# Designing a minibinder against a Thiohalophilus repeat protein

The target is a tetratricopeptide repeat protein from Thiohalophilus, or possibly one domain of it.

Target sequence: MKSPGYYRQAGVLLFGVLLMACSATPDRTQSESDVEPESEAIAQVRPGAETSRPVLALLEQANNASRRGDLAVAESRLERALRIEPRNAVLWSYLAKLRLHQGQLDQAAGLAAKSNSLDRSQNYQLQADNWRIIAHARYHAGDSEGAKNAQQRATTLLQKQ

Its binding site includes Arg53, Pro54, Ala57, Arg80, Arg83 and Ile84 in helices, and Ser52, Pro86 and Arg87 in loops. The binder is a helical protein of 90 residues.

Starting binder: NKKEKIKKLAKKIIDLYNEEAKSKGKSSLEELKKYVEQLDEILDELKELLDDDDDEEEEKEIKKLSKSAGHIILSLEKKIEKLEKMEKEQ

In silico complex, binder last:
Amino acid sequence: MKSPGYYRQAGVLLFGVLLMACSATPDRTQSESDVEPESEAIAQVRPGAETSRPVLALLEQANNASRRGDLAVAESRLERALRIEPRNAVLWSYLAKLRLHQGQLDQAAGLAAKSNSLDRSQNYQLQADNWRIIAHARYHAGDSEGAKNAQQRATTLLQKQ
Amino acid sequence: NKKEKIKKLAKKIIDLYNEEAKSKGKSSLEELKKYVEQLDEILDELKELLDDDDDEEEEKEIKKLSKSAGHIILSLEKKIEKLEKMEKEQ
Repeated sequence: MKSPGYYRQAGVLLFGVLLMACSATPDRTQSESDVEPESEAIAQVRPGAETSRPVLALLEQANNASRRGDLAVAESRLERALRIEPRNAVLWSYLAKLRLHQGQLDQAAGLAAKSNSLDRSQNYQLQADNWRIIAHARYHAGDSEGAKNAQQRATTLLQKQ
Repeated sequence: NKKEKIKKLAKKIIDLYNEEAKSKGKSSLEELKKYVEQLDEILDELKELLDDDDDEEEEKEIKKLSKSAGHIILSLEKKIEKLEKMEKEQ
């Protein structure tokens, strides 16, 4: 018995974690979805096939800079990509995600809306990502009803795949 | 009028590319950054023309020029990165 669990760390109680903690740890129930910086960088949706090679190179550079935490370089690369292809909806969504990482939620929502307005291909994954950004911004602005509506639109878009 | 602006911007891109080529790879870091700034300004003008343009043929030409400027910027930025690394290794 005893746990100190330690023991017997030996000791089997364990089961490890040991086990009981494994089955009911509160830390796992409070998982912070926003703590995965690499997975939450800016590259969830692939650029469309019409994206030119210089823009693809700039996106790679922006992604690498974002993973290093160098958000100023990431922004510079995305802004140049947008100067080359200002109607490429995916680029506006990438910039919106960067503004989220910078804590600029109102700007992030505006850029996500711009991305949606430019999407001619009915890229439902892109649109859903944009509505999640808008929902996040609305939630933190105290507009919980608007946040719920935006999240529902994202869910509905993913069902159209 | 837009056709004249598009031709002028195309010529600026070509002239800038040729000017850098004449340096035979000996442009300074500051000169390379100025070329990139000039290309960024041309891209902004092309973007404004694209926003105002409902002619499909002109739209294709504007996008082609923007892509060409992007290729030149990519090449210049690689040279800039190399020179900046050399300065840091001193």

All structures and outcomes here are computed predictions, untested by experiment. Each round makes replacements in the incumbent, the best design so far. Replaced residues always belong to the binder.

## Around the target's Ile84 and Pro54

Round 1. Say we put phenylalanine in place of Leu43 and leucine in place of His71. Gain, loss, or no real change in binding?

Prediction: A large loss. In the incumbent, Leu43 (helix 2) rests against the target's Arg83 and Ile84, and His71 (helix 3) against Pro54. The variant has no reliable pose, so its contacts are unknown. A rigid ring may not fit at 43, though either replacement could be responsible.

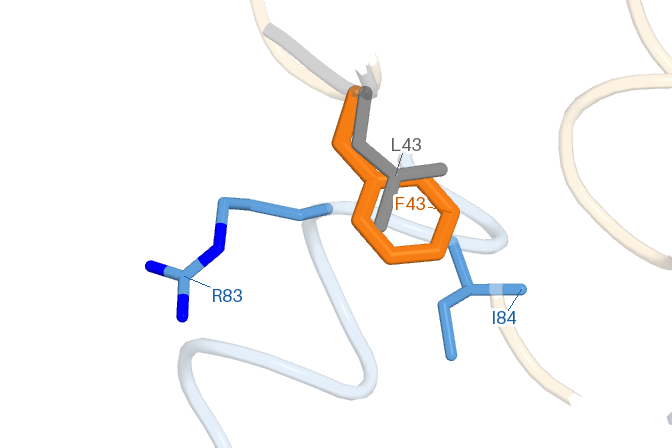
Phenylalanine in place of Leu43, overlaid on the earlier pose by Arg83 and Ile84, with the old side chain gray, the new orange and target residues blue. Throughout, dashed lines are the polar contacts of just the one model drawn; the text counts only contacts that most of the models share.

Round 2. Should the variant with alanine in place of Ser66 and asparagine in place of His71 be considered a downgrade?

Prediction: No, an upgrade, and it becomes the incumbent. Both helix 3 positions keep their target partners, Ile84 for 66 and Pro54 for 71. Alanine may suit the nonpolar isoleucine better than a hydroxyl does, but the contacts do not show which replacement helps.

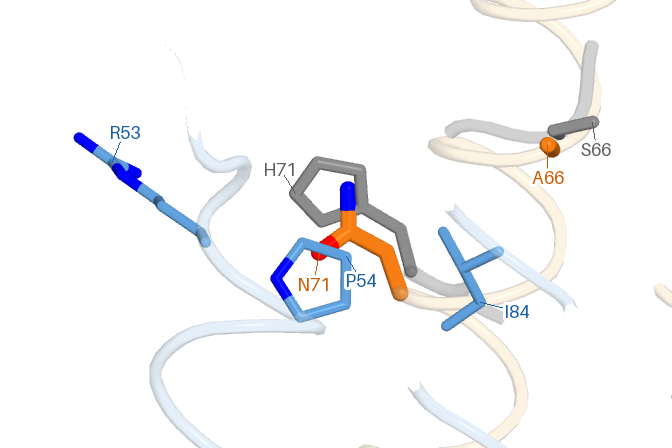
Alanine in place of Ser66 and asparagine in place of His71, with the target's Pro54 and Ile84.

Round 3. True or false: glutamine in place of Leu43, with glutamate in place of Lys67, would cost the binder some binding.

Prediction: True, much is lost, and no dependable pose remains. Glutamine puts a polar amide where leucine met the target's Arg83 and Ile84, plausibly a poor trade. Glutamate also reverses the charge at a helix 3 position lying against Ser52 and Pro54.

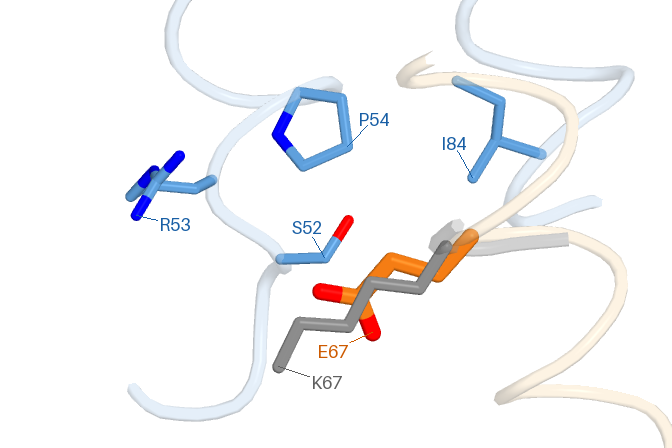
Glutamate in place of Lys67, near the target's Ser52 and Pro54.

Round 4. True or false: relative to the incumbent, leucine in place of Ala66 and glycine in place of Ile73 would favor binding.

Prediction: False; they strongly disfavor it, leaving the pose uncertain. Leucine may be too bulky where alanine sits against the target's Ile84. Glycine removes the side chain that lay along Arg80 and could loosen helix 3.

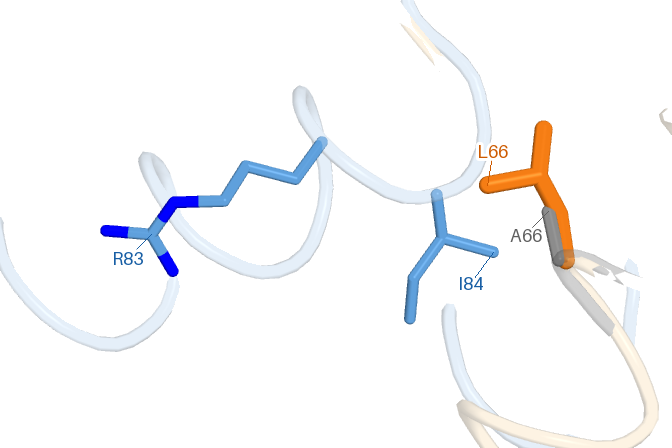
Leucine in place of Ala66, overlaid on the earlier pose by the target's Arg83 and Ile84.

## Helix 3 and the loop before it

Round 5. Does isoleucine in place of Leu46, with phenylalanine in place of Leu74, leave binding intact?

Prediction: No, it is badly impaired, with no settled pose. Leu46, in helix 2, has no consistent target contact, whereas Leu74 nestles against the target's Pro54, Ala57 and Leu58. A ring might crowd that patch, or isoleucine might disturb the binder's own packing.

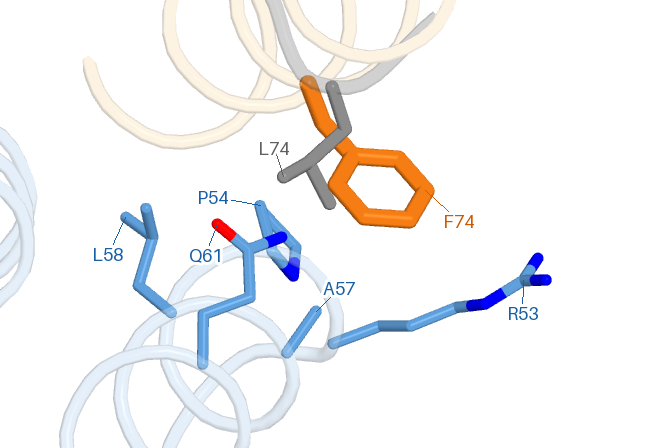
Phenylalanine in place of Leu74, near the target's Pro54, Ala57 and Leu58.

Round 6. Say we introduce valine in place of Leu43 and methionine in place of Glu77. Gain, loss, or no real change?

Prediction: A large loss, and the binder cannot be placed reliably. Neutral methionine cannot reproduce the salt bridge from Glu77, in helix 3, to the target's Arg80. The shorter valine may also fall short of Arg83 and Ile84.

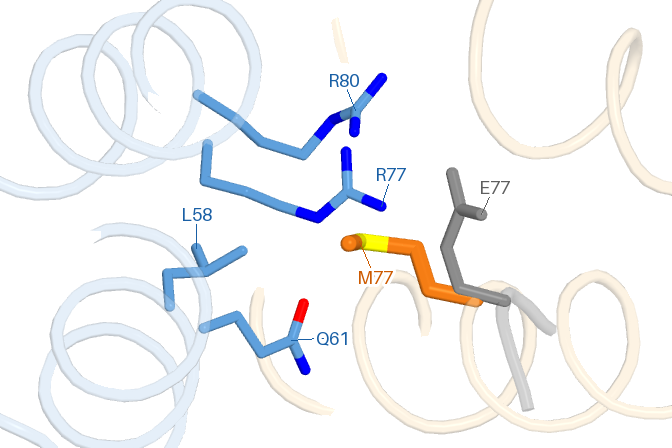
Methionine in place of Glu77, near the target's Arg80.

Round 7. Is the variant with alanine in place of both Leu50 and Asn71 a downgrade from the incumbent?

Prediction: Yes, a steep one, without a credible pose. The loop residue Leu50 covers the target's Pro86 and Arg87 and shares a backbone hydrogen bond with Arg87, while Asn71 meets Pro54. Two methyl groups probably offer too little surface to stand in for them.

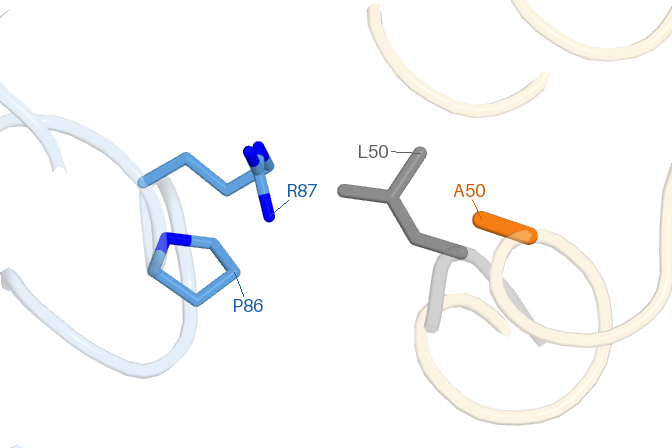
Alanine in place of Leu50, with the target's Pro86 and Arg87.

Round 8. True or false: threonine in place of Asn71 and asparagine in place of Glu77 would cost some binding.

Prediction: True, a great deal, and the pose is unresolved. Asparagine is polar but uncharged, so it cannot supply the salt bridge to the target's Arg80. Threonine, which branches close to the backbone, may also sit awkwardly in the helix beside Pro54.

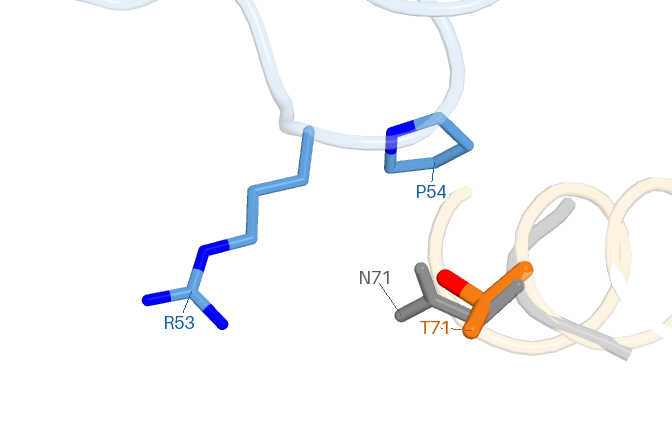
Threonine in place of Asn71, overlaid on the earlier pose by the target's Arg53 and Pro54.

Round 9. True or false: tyrosine in place of Leu50 and lysine in place of Glu77 would favor binding.

Prediction: False; binding is heavily disfavored, and no trustworthy pose emerges. Lysine likely turns attraction to the target's Arg80 into repulsion. That leaves open how tyrosine alone would fare on Pro86 and Arg87.

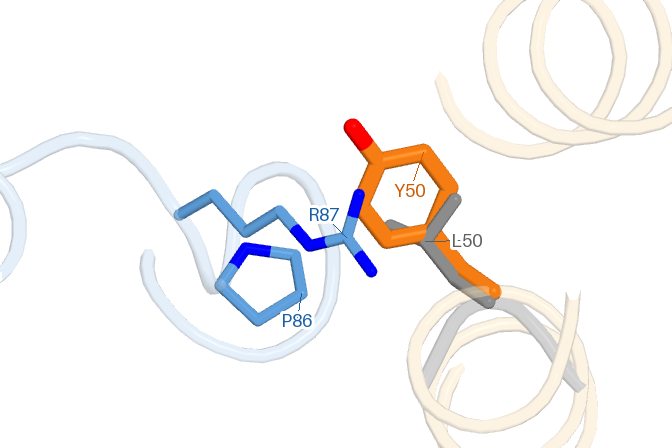
Tyrosine in place of Leu50, overlaid on the earlier pose by the target's Pro86 and Arg87.

Round 10. Does phenylalanine in place of Leu50, with glutamine in place of Lys63, leave binding intact?

Prediction: Yes, and it improves, giving a new incumbent. Phe50 still lies on the target's Pro86 and Arg87, though without the backbone hydrogen bond. Gln63, in helix 3, grazes Ile84, where lysine had no lasting contact, and the binder's Lys47 shifts from Pro86 to Arg83. A ring against proline and less positive charge near an arginine-rich site could both help.

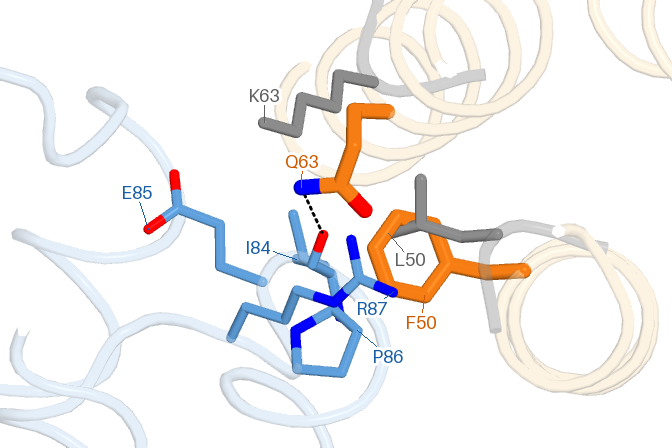
Phenylalanine in place of Leu50 and glutamine in place of Lys63, with the target's Ile84, Pro86 and Arg87.

## Along the target's arginines and Pro54

Round 11. Say we put phenylalanine in place of Asp44 and valine in place of Lys67. Gain, loss, or no real change?

Prediction: A gain, and both replacements pass into the incumbent. Position 44, in helix 2, trades a salt bridge with the target's Arg83 for packing against it; aromatic rings often pair well with arginine. Val67 touches Ser52 and Pro54, where lysine had most recently reached only Ser52. Their separate contributions are unknown.

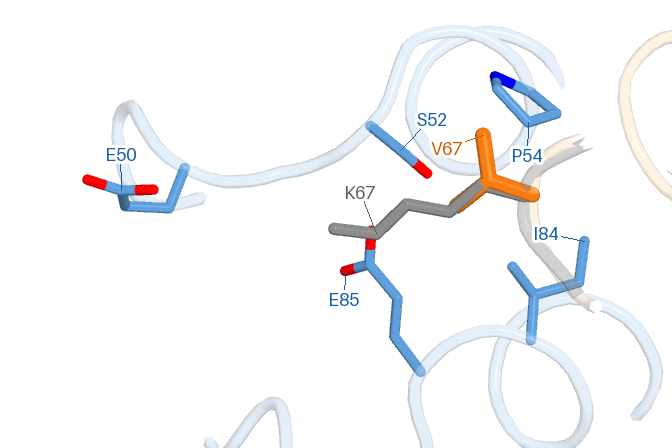
Valine in place of Lys67, with the target's Ser52 and Pro54.

Round 12. Should serine in place of Asp40, with valine in place of Phe50, count as a downgrade?

Prediction: Yes, a severe one. Asp40, in helix 2, forms salt bridges with the target's Arg80 and Arg83, but serine only brushes Arg80. Valine skims Pro86 and Arg87, where phenylalanine sat against Pro86. The binder's Leu43 also loses Arg83, and Ile73 loses Arg80, suggesting a wider loosening.

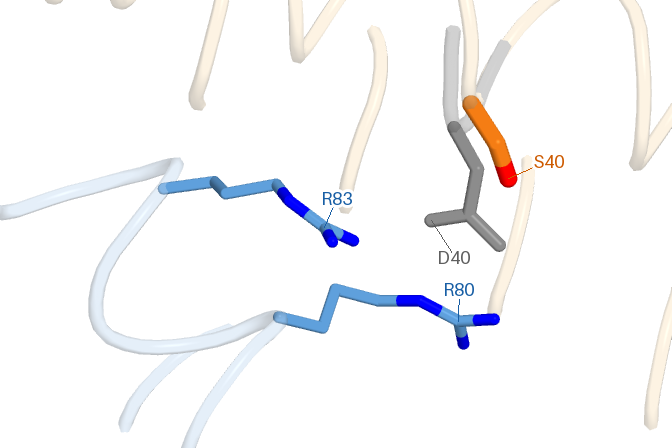
Serine in place of Asp40, with the target's Arg80 and Arg83.

Round 13. True or false: aspartate in place of Leu43 and lysine in place of Glu59 would cost some binding.

Prediction: True, the loss is large and the pose indeterminate. Aspartate brings charge to the nonpolar contact with the target's Ile84, which nearby Arg83 may not offset. Lysine forfeits the salt bridge from Glu59, in helix 3, to Arg87.

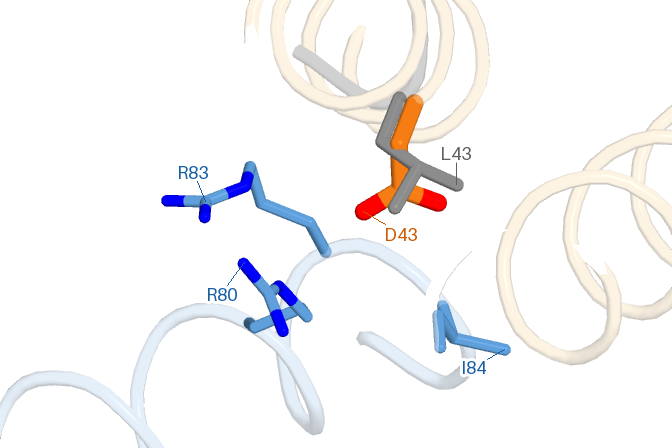
Aspartate in place of Leu43, overlaid on the earlier pose by the target's Arg80, Arg83 and Ile84.

Round 14. True or false: tryptophan in place of Asp40 and tyrosine in place of Leu43 would favor binding.

Prediction: False; they sharply disfavor it, and no convincing pose is found. Tryptophan gives up the salt bridges to the target's Arg80 and Arg83, and two large rings may overfill the space beside Arg83 and Ile84.

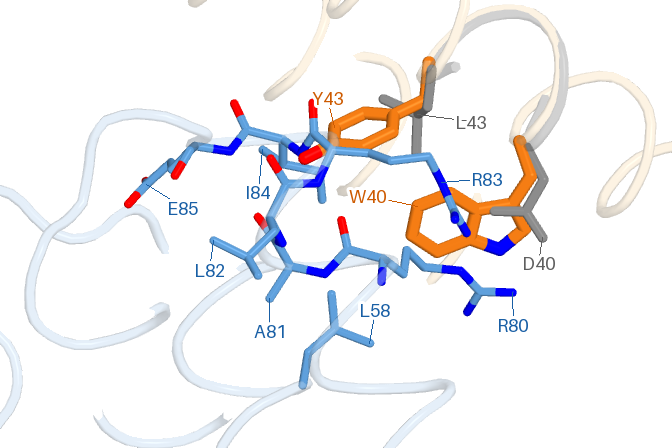
Tryptophan in place of Asp40 and tyrosine in place of Leu43, with the target's Arg80, Arg83 and Ile84.

Round 15. Does lysine in place of Val67, with arginine in place of Leu74, leave binding intact?

Prediction: No, it is greatly impaired, with the pose in doubt. Val67 meets the target's Ser52 and Pro54, and Leu74 meets Ala57. Earlier incumbents tolerate Lys67, so suspicion falls mainly on arginine, a long, charged side chain on a nonpolar patch.

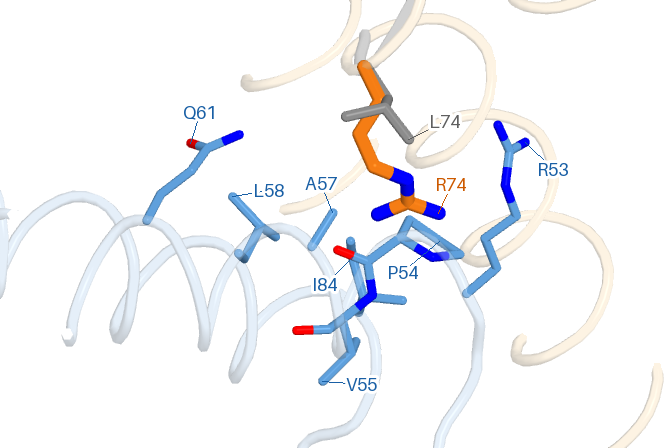
Arginine in place of Leu74, near the target's Arg53, Pro54 and Ala57.

## The whole interface

The best design comes from round 11 and is predicted to bind far better than the start, with a well-defined pose. It carries Phe44, Phe50, Gln63, Ala66, Val67 and Asn71.

Final binder: NKKEKIKKLAKKIIDLYNEEAKSKGKSSLEELKKYVEQLDEILFELKELFDDDDDEEEEKEIQKLAVSAGNIILSLEKKIEKLEKMEKEQ

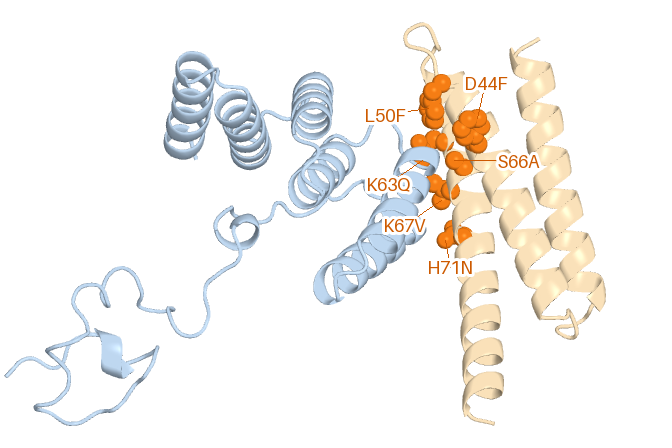
The final complex, with the target pale blue, the binder pale orange and side chains that differ from the start as orange spheres.

Because replacements always come in pairs, preferences at single positions are inferences. The predictions favor acidic side chains facing the target's arginines: Asp40 for Arg80 and Arg83, Glu77 for Arg80, and Glu59 for Arg87. In the final model, the binder's Asp51 and Asp52 also engage Arg87, through a backbone hydrogen bond and a salt bridge respectively.

Between these charges, they favor well-fitted nonpolar groups: Leu43 and a small Ala66 on the target's Ile84, Phe44 on Arg83, Phe50 on Pro86, Ile73 on Arg80, Leu74 on Ala57, and Val67 on Ser52 and Pro54. Neutral amides suit the binder's position 71, beside Pro54, and position 63, where glutamine hydrogen-bonds to the backbone of Ile84.

The predictions argue against removing or reversing the negative charge at binder positions 40, 59 and 77, shrinking 50 or 73, enlarging 66 or 74, and replacing Leu43 with anything tried here, whether aromatic, smaller, polar or charged.